Mutating a nanobody against an archaeal FeoA-like protein

The target is the ferrous iron transporter FeoA-like domain-containing protein from a Thermoprotei archaeon.

Target sequence: MPSLSVNNKVFRITEVRGGLSLLQKLIPFGIYPGAKIKVLSIGRKGVLIEVNNSIVFLDNKIFSKIYYRG

Starting nanobody, numbered sequentially along the chain: QVQLQESGGGLVQAGGSLRLSCAAAGRTSGIILIGWFRQAPGKEREFVGTMQWGSGKLYYADSVKGRFIISRDNAKNTVYLQMNSLKPEDTAVYYCAANVKDAGTGTPSDYWGQGTQVTVSS

Co-folded model of the target and the binder:
């Protein structure tokens, strides 16, 4: 059913802004500087990512604080 | 509920090393994360690295990984930042920061030190 991208680009998180308060909330999901992610879907309300072989939904406010590069 | 005081900043030549200290006082049992940020003139404050207090697990920004080492002296409630192979780009005010679970509400909050200047001359 879903349209799959042939691009399996892996990104590395370079920074999580929001101080240590946001970082401590994201660490249990495997989201921290140096972690590898795939961006699976970008929607109006947020972004689905794959990290640690799990799928995590991040609303736009949280995702806007995550910096990454290929 | 936690007071943080940085020390150890100064002037150092490129390629040199410097060790910063962050003394934590107060309710240190509530610390979840403790670590380092830096801010160069005209730039936003930038994450350097952090230690998860309970496990000791370390996380670093890519720009410092392999050059900077965070460690802890349990006897003194002190966290260190050993900075090796320093570059002019590392010039900044370095801040110690801690995320601490509030004793009453349980809500985590960030506490910040006053900062210590590090200047790396070429």
């Amino acid at each position: 059913m879903p349209s799959l991208s042939v691009n399996n680009k892996v990104f590395r998180i370079t920074e999580v802004r929001g101080g240590l308060s946001l970082l401590q909330k994201l660490i249990p999901f495997g989201i921290y500087p140096g972690a590898k992610i795939k961006v699976l879907s970008i929607g109006r309300k947020g972004v689905l990512i794959e990290v640690n072989n799990s799928i995590v939904f991040l609303d736009n406010k949280i995702f806007s604080k995550i910096y990454y590069r290929g | 509920q936690v007071q943080l005081q940085e020390s150890g900043g100064g002037l150092v030549q490129a390629g040199g090393s410097l060790r910063l200290s962050c003394a934590a006082a107060g309710r240190t049992s509530g610390i979840i994360l403790i670590g380092w940020f830096r801010q160069a003139p005209g730039k936003e404050r930038e994450f350097v690295g952090t230690m998860q207090w309970g496990s000791g697990k370390l996380y670093y920004a890519d720009s410092v990984k392999g050059r900077f080492i965070i460690s802890r002296d349990n006897a003194k409630n002190t966290v260190y930042l050993q900075m090796n192979s320093l570059k002019p780009e590392d010039t900044a005010v370095y801040y110690c920061a801690a995320n601490v679970k509030d004793a009453g509400t349980g809500t985590p909050s960030d506490y910040w030190g006053q900062g210590t200047q590090v200047t790396v001359s070429s």

All structures and binding effects described here are computed, and none is measured.

1. In comparison to the starting nanobody, which is the first template, the variant carrying Asn99Thr and Pro108Phe shows a large predicted loss of affinity. In the template's CDR3, Asn99 lies against target Leu20 and hydrogen-bonds to Ser21, while Pro108 grazes Ser21 and Gln24. The variant cannot be placed reliably on the target. Either the branched threonine or the bulky phenylalanine may fit poorly here.

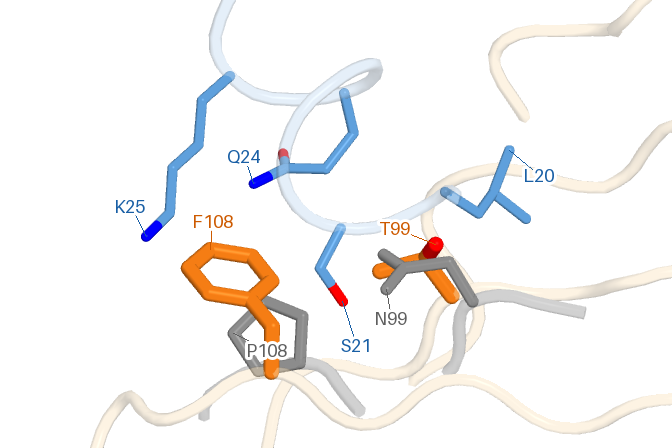
Asn99Thr and Pro108Phe near target Leu20, Ser21, Gln24 and Lys25, with old side chains in gray, new ones in orange and target residues in blue. Each close-up shows one of several predicted models, with close polar atoms joined by dashes; the description keeps to bonds found in a majority of the models.

2. With Tyr59His and Asp110Asn in place, modelled binding is much weaker than for the template. Tyr59 in CDR2 normally rests on target Ile27 and Tyr32, and Asp110 in CDR3 hydrogen-bonds to the backbone of target Leu20 and Ser21. No dependable binding orientation emerges. A carboxylate suits the exposed backbone NH groups at the start of a helix, so neutralizing it may be costly, although the histidine could also contribute.

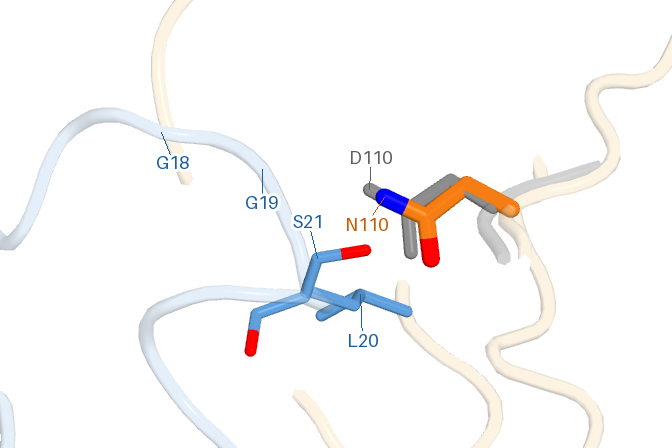
Asp110Asn near target Gly18, Gly19, Leu20 and Ser21, with the variant superimposed on the template's pose.

3. The Ile32Thr variant is predicted to be a far better binder. In CDR1, isoleucine only brushes target Gln24, whereas the threonine hydroxyl hydrogen-bonds to it. The nanobody also shifts: its Leu33 leaves target Leu20, Leu23 and Ile27, its framework Phe37 reaches Leu23, and its Glu44 gains contact with Thr14 and a salt bridge to Arg69. The benefit may owe as much to this new seating as to the hydrogen bond. This variant becomes the template.

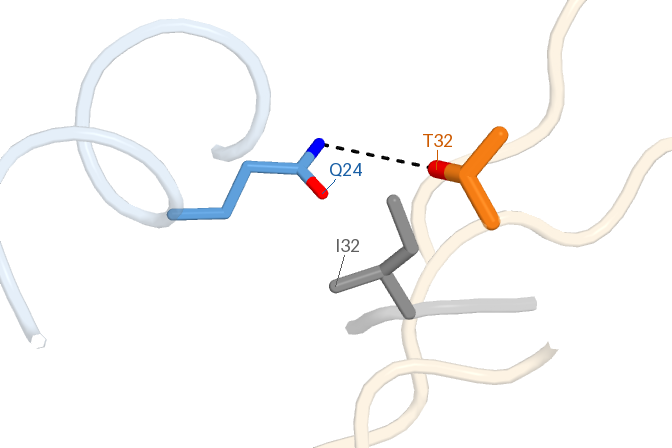
Ile32Thr beside target Gln24.

4. Combining Tyr59Arg with Asp110Pro is predicted to reduce binding sharply. In the template, Tyr59 covers target Ile27 and Pro28, and Asp110 hydrogen-bonds to the backbone of target Leu20. The variant has no credible docked position. Arginine brings charge to a nonpolar patch, while proline removes the carboxylate and constrains CDR3; either could be responsible.

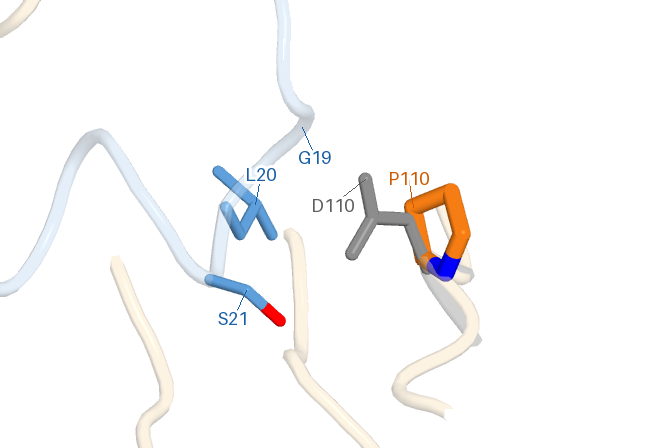
Asp110Pro near target Gly19, Leu20 and Ser21, with the variant overlaid on the template's pose.

5. For the variant with Gly104Arg and Pro108Lys, both in CDR3, computed affinity is higher than the template's. Position 104 makes no lasting contact with the target as either residue, and Lys108 touches target Ser21 more lightly than the proline does. The contacts therefore do not explain the gain, and neither mutation can be credited alone. Both are carried into the new template.

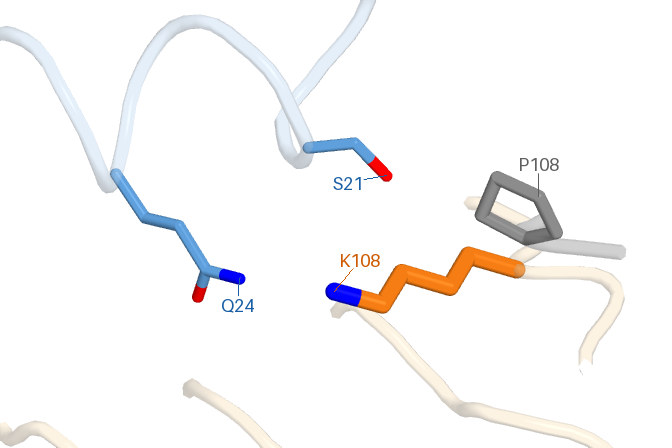
Pro108Lys beside target Ser21 and Gln24.

6. On introducing Thr32Asn, predicted affinity worsens greatly. Thr32 only skims target Gln24 in the current template, and asparagine forms a hydrogen bond to it. However, the nanobody moves. Its Leu33 returns to target Leu20 and Ile27, Phe37 exchanges target Leu23 for Gly19, and Glu44 loses target Thr14 and Arg69. This largely reverses the shift of variant 3, suggesting that threonine matters for the orientation it supports more than for a bond to Gln24.

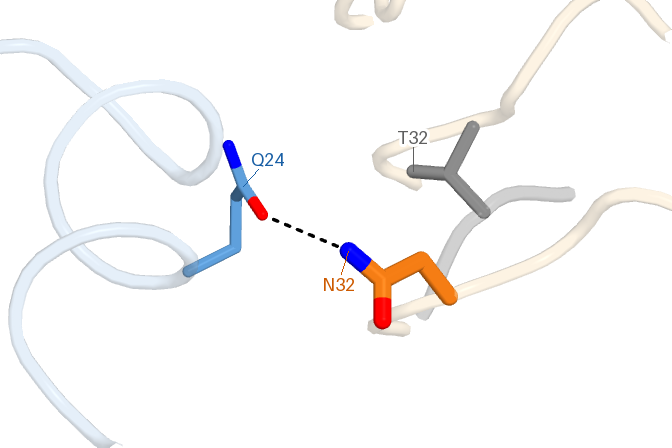
Thr32Asn beside target Gln24.

7. Relative to the template, the binder carrying Leu33Met and Asn99Arg shows a large drop in computed affinity. Methionine in CDR1 lies against target Gln24 just as leucine does. Arg99 retains the asparagine's contact with target Leu20 and hydrogen bond to Ser21, and presses more closely on Ser21. These contacts reveal no defect, but the pose shifts, perhaps to accommodate the longer side chains.

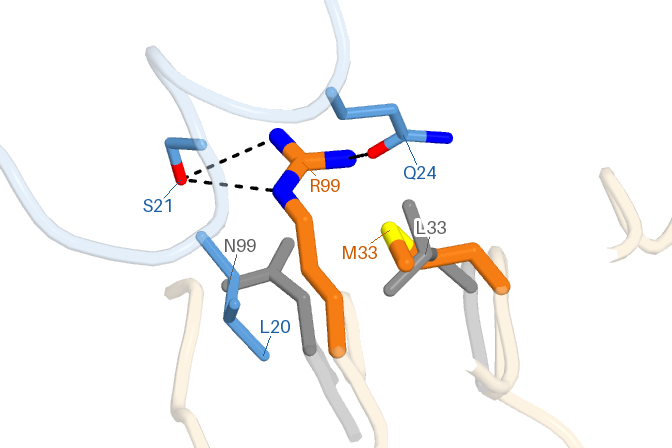
Asn99Arg and Leu33Met near target Leu20, Ser21 and Gln24.

8. With Leu33Ser in place, predicted binding is about the same as for the template. Serine keeps the contact with target Gln24 and adds a hydrogen bond, and the binder's Thr50 now bonds to Gln24 too. Meanwhile, Asn99 still touches target Ser21 but loses its hydrogen bond there. The changes appear to offset one another, and position 33 seems not to require a hydrophobic residue. The template keeps Leu33.

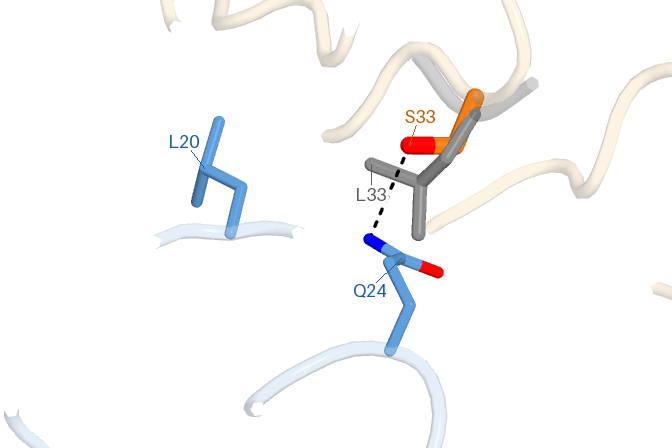
Leu33Ser near target Leu20 and Gln24.

9. The Asn99Trp variant is expected to be a far worse binder. Asparagine fits against target Leu20 and hydrogen-bonds to Ser21, whereas with tryptophan no convincing complex is obtained. Since this mutation is made alone, the loss belongs to position 99. The indole ring is probably too large for the space beside the target helix.

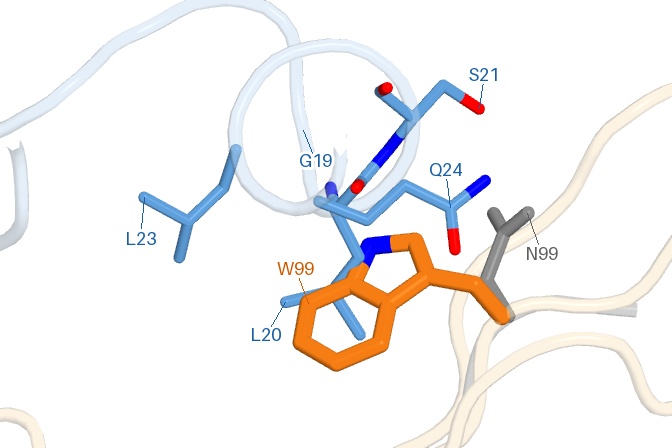
Asn99Trp near target Gly19, Leu20, Ser21, Leu23 and Gln24, with the variant superimposed on the template's pose.

10. Together, Thr50Val and Ala98Met are predicted to reduce binding. Valine in CDR2 meets target Ile27 as threonine does, and methionine in CDR3, like alanine, has only marginal contact with target Leu20. The contacts leave the loss unexplained, and the template stands.

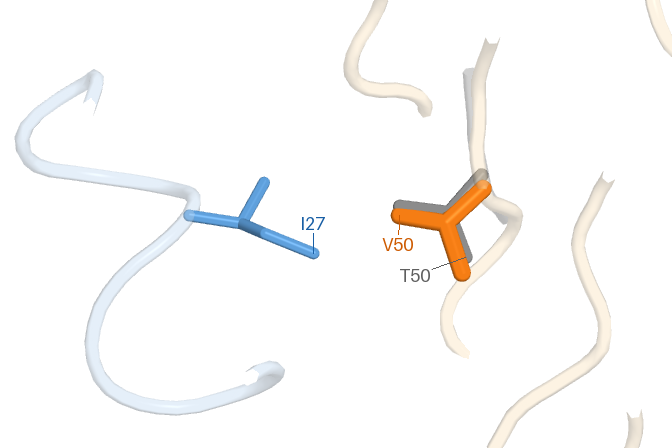
Thr50Val beside target Ile27.

11. For the variant with Leu33Asn and Lys108Leu, modelled affinity is much lower than the template's. Leu33 ordinarily rests against target Gln24, and Lys108 grazes target Ser21; the variant finds no well-defined position. Serine's acceptance at 33 casts some suspicion on a hydrophobic residue at 108, but asparagine differs from serine and may itself be at fault.

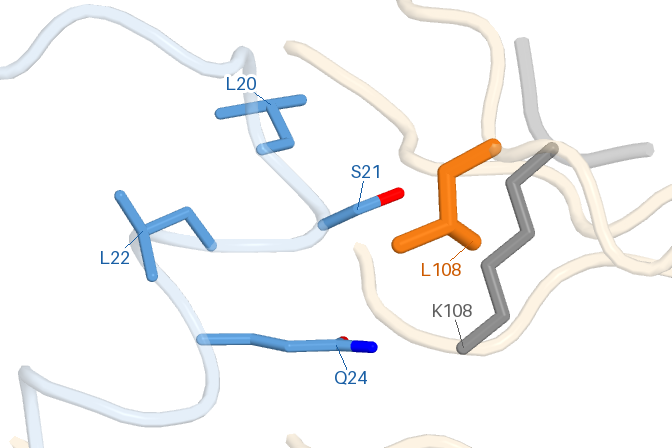
Lys108Leu near target Leu20, Ser21, Leu22 and Gln24, with the variant overlaid on the template's pose.

12. On introducing Thr50Gly and Tyr59Ala, predicted affinity worsens markedly. Glycine gives up the contact with target Ile27, and Ala59 touches target Ile27 and Tyr32 in place of Ile27 and Pro28. The nanobody shifts, bringing its Thr32, Leu33 and Phe47 against target Gln24, Leu20 and Leu23, respectively. As in variant 6, Phe37 loses target Leu23 and Glu44 loses Thr14 and Arg69. Trimming both CDR2 side chains may remove support for the template's orientation.

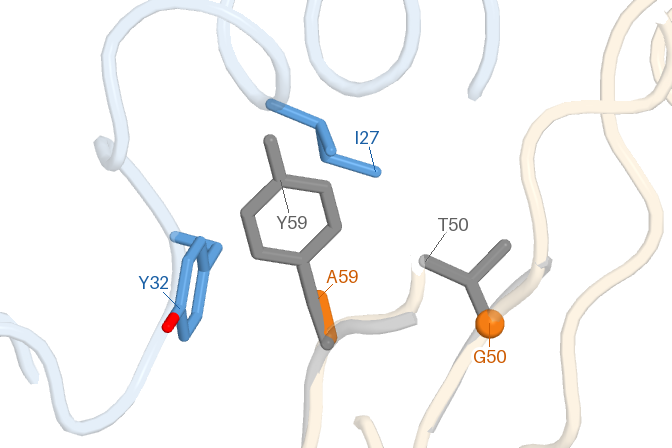
Tyr59Ala and Thr50Gly near target Ile27 and Tyr32, with the template laid onto the variant's pose.

13. In comparison to the template, the binder carrying Thr50Ser and Asn99Ser shows a predicted gain in affinity. Both positions lose contact: Ser50 only brushes target Ile27, and Ser99 stays against target Leu20 without bonding to Ser21. Elsewhere, however, the binder's Thr32 backbone hydrogen-bonds to target Gln24, and its Gln52 bonds to both the side chain and backbone of that residue. The smaller side chains may let the loops settle around Gln24, though their separate contributions are unknown. This variant becomes the template.

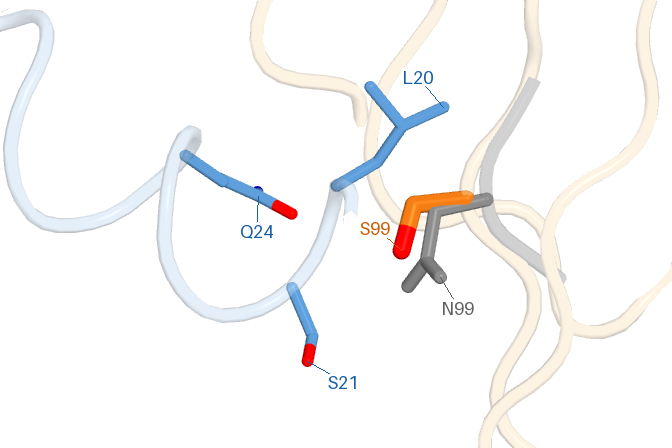
Asn99Ser near target Leu20, Ser21 and Gln24.

14. With Tyr59Asn in place, computed binding is essentially unchanged. Asparagine keeps the contact with target Ile27 but gives up Pro28. The aromatic ring thus appears dispensable in this template, which hints that the Asp110 mutations matter more in variants 2 and 4, although those use other substitutions and earlier templates. Tyr59 is retained.

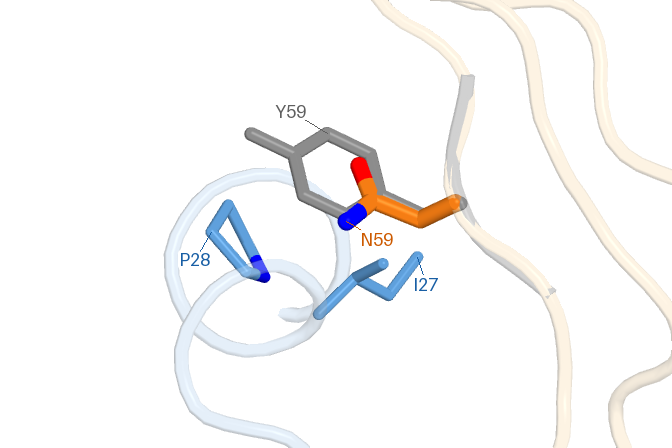
Tyr59Asn near target Ile27 and Pro28.

15. The variant with Gln52Leu and Ser99Arg is predicted to be a worse binder. Leucine in CDR2 still touches target Gln24 but cannot make the glutamine's hydrogen bonds, and the bond from the binder's Thr32 backbone also disappears. Arg99 keeps target Leu20 and adds hydrogen bonds to Ser21 and Gln24, while Lys108 moves away from the like-charged target Lys25. These apparent gains seem insufficient to offset the disrupted network around Gln24.

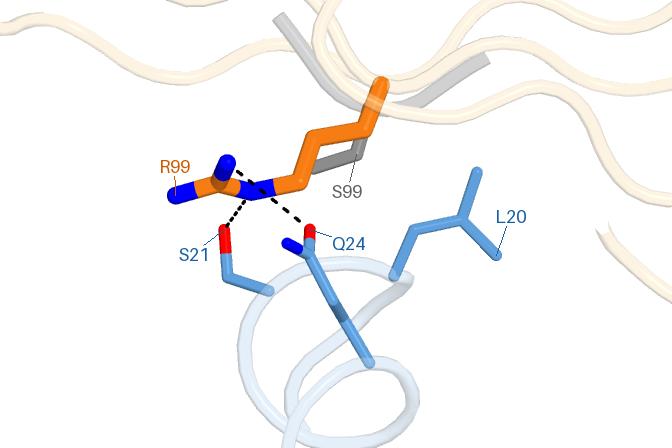
Ser99Arg near target Leu20, Ser21 and Gln24.

16. Pairing Ser50Tyr with Asp110Ile is predicted to reduce binding severely. Ser50 lies just within reach of target Ile27, while Asp110 nestles against target Gly19 and Leu20 and hydrogen-bonds to the Leu20 backbone. The variant's placement is uncertain. Tyrosine may crowd the interface, and isoleucine has no polar side-chain group to offer the target backbone.

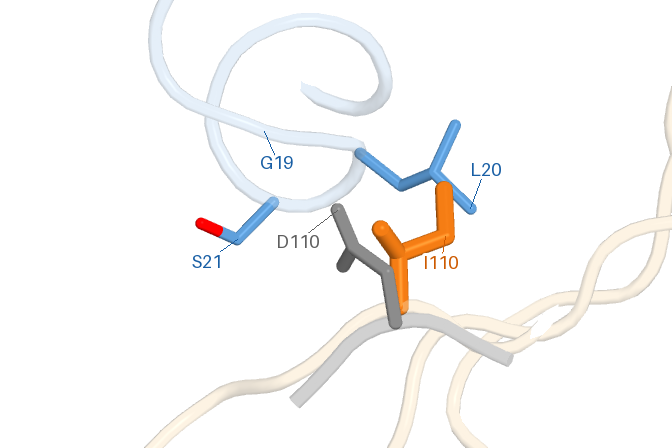
Asp110Ile near target Gly19, Leu20 and Ser21, with the variant superimposed on the template's pose.

17. For the variant with Ser99Arg and Lys108Tyr, computed affinity is far lower than the template's. Arg99 again hydrogen-bonds to target Ser21 and Gln24. Tyr108 removes the positive charge near target Lys25 but makes less contact with Ser21 than lysine does. The pose shifts, costing Gln52 its bond to the target Gln24 backbone and Asp110 its contact with target Gly19. Added bulk in CDR3 may displace the nanobody, though neither mutation is isolated.

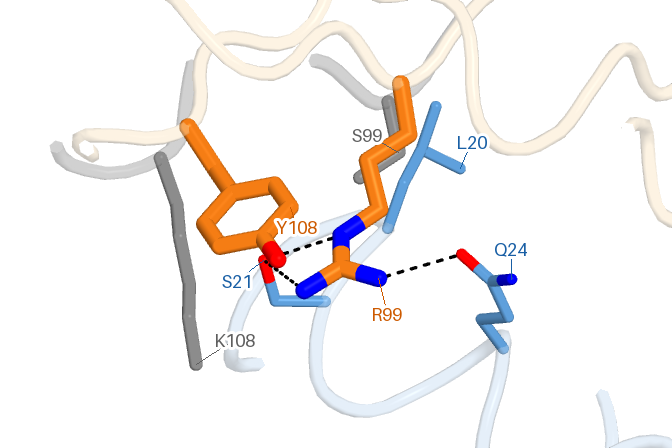
Ser99Arg and Lys108Tyr near target Leu20, Ser21 and Gln24.

The best design is variant 13, which carries Ile32Thr, Thr50Ser, Asn99Ser, Gly104Arg and Pro108Lys. Its interface is modelled with confidence, and it is predicted to bind far better than the starting nanobody.

Final sequence: QVQLQESGGGLVQAGGSLRLSCAAAGRTSGITLIGWFRQAPGKEREFVGSMQWGSGKLYYADSVKGRFIISRDNAKNTVYLQMNSLKPEDTAVYYCAASVKDARTGTKSDYWGQGTQVTVSS

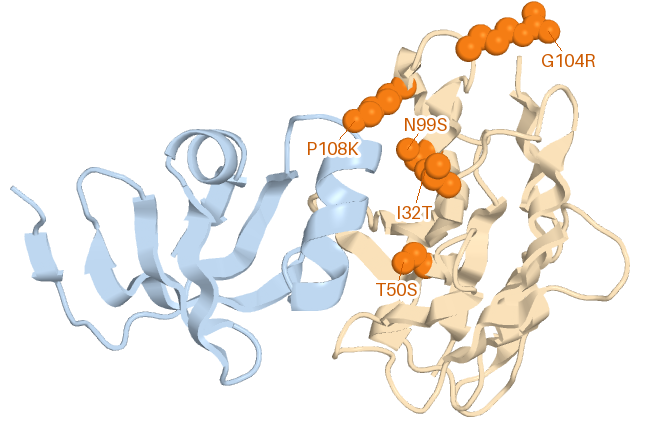
The final complex, with the target in pale blue, the binder in pale orange and the side chains that differ from the start as orange spheres.

The predictions favor a binder that meets the target helix from Leu20 to Pro28 with compact polar residues, supported by hydrophobic framework contacts. Target Gln24 takes hydrogen bonds from binder Thr32 and Gln52, and threonine at 32 is the clearest single preference. Binder Phe37 covers target Leu20 and Leu23, Trp112 adds to the cover on Leu20, and Phe47 lies against Ile27 and Tyr32. The salt bridge from binder Glu44 to target Arg69 accompanies the favored orientation. These framework roles are inferred from the structures, without mutations to test them.

Aspartate at binder position 110, bonded to the target Leu20 backbone, appears worth keeping, although it is only ever replaced alongside another mutation. Serines at 50 and 99 are favored as a pair, as are Arg104 and Lys108. Positions 33 and 59 are more permissive, accepting serine and asparagine, respectively.

The predictions disfavor tryptophan at 99, isoleucine or asparagine at 32, and stripping the side chains at 50 and 59 together. Arginine at 99 and hydrophobic replacements at 108 also warrant caution, since every paired variant containing them has lower predicted affinity. Above all, they argue against adding a local hydrogen bond at the cost of the nanobody's overall seating on the helix.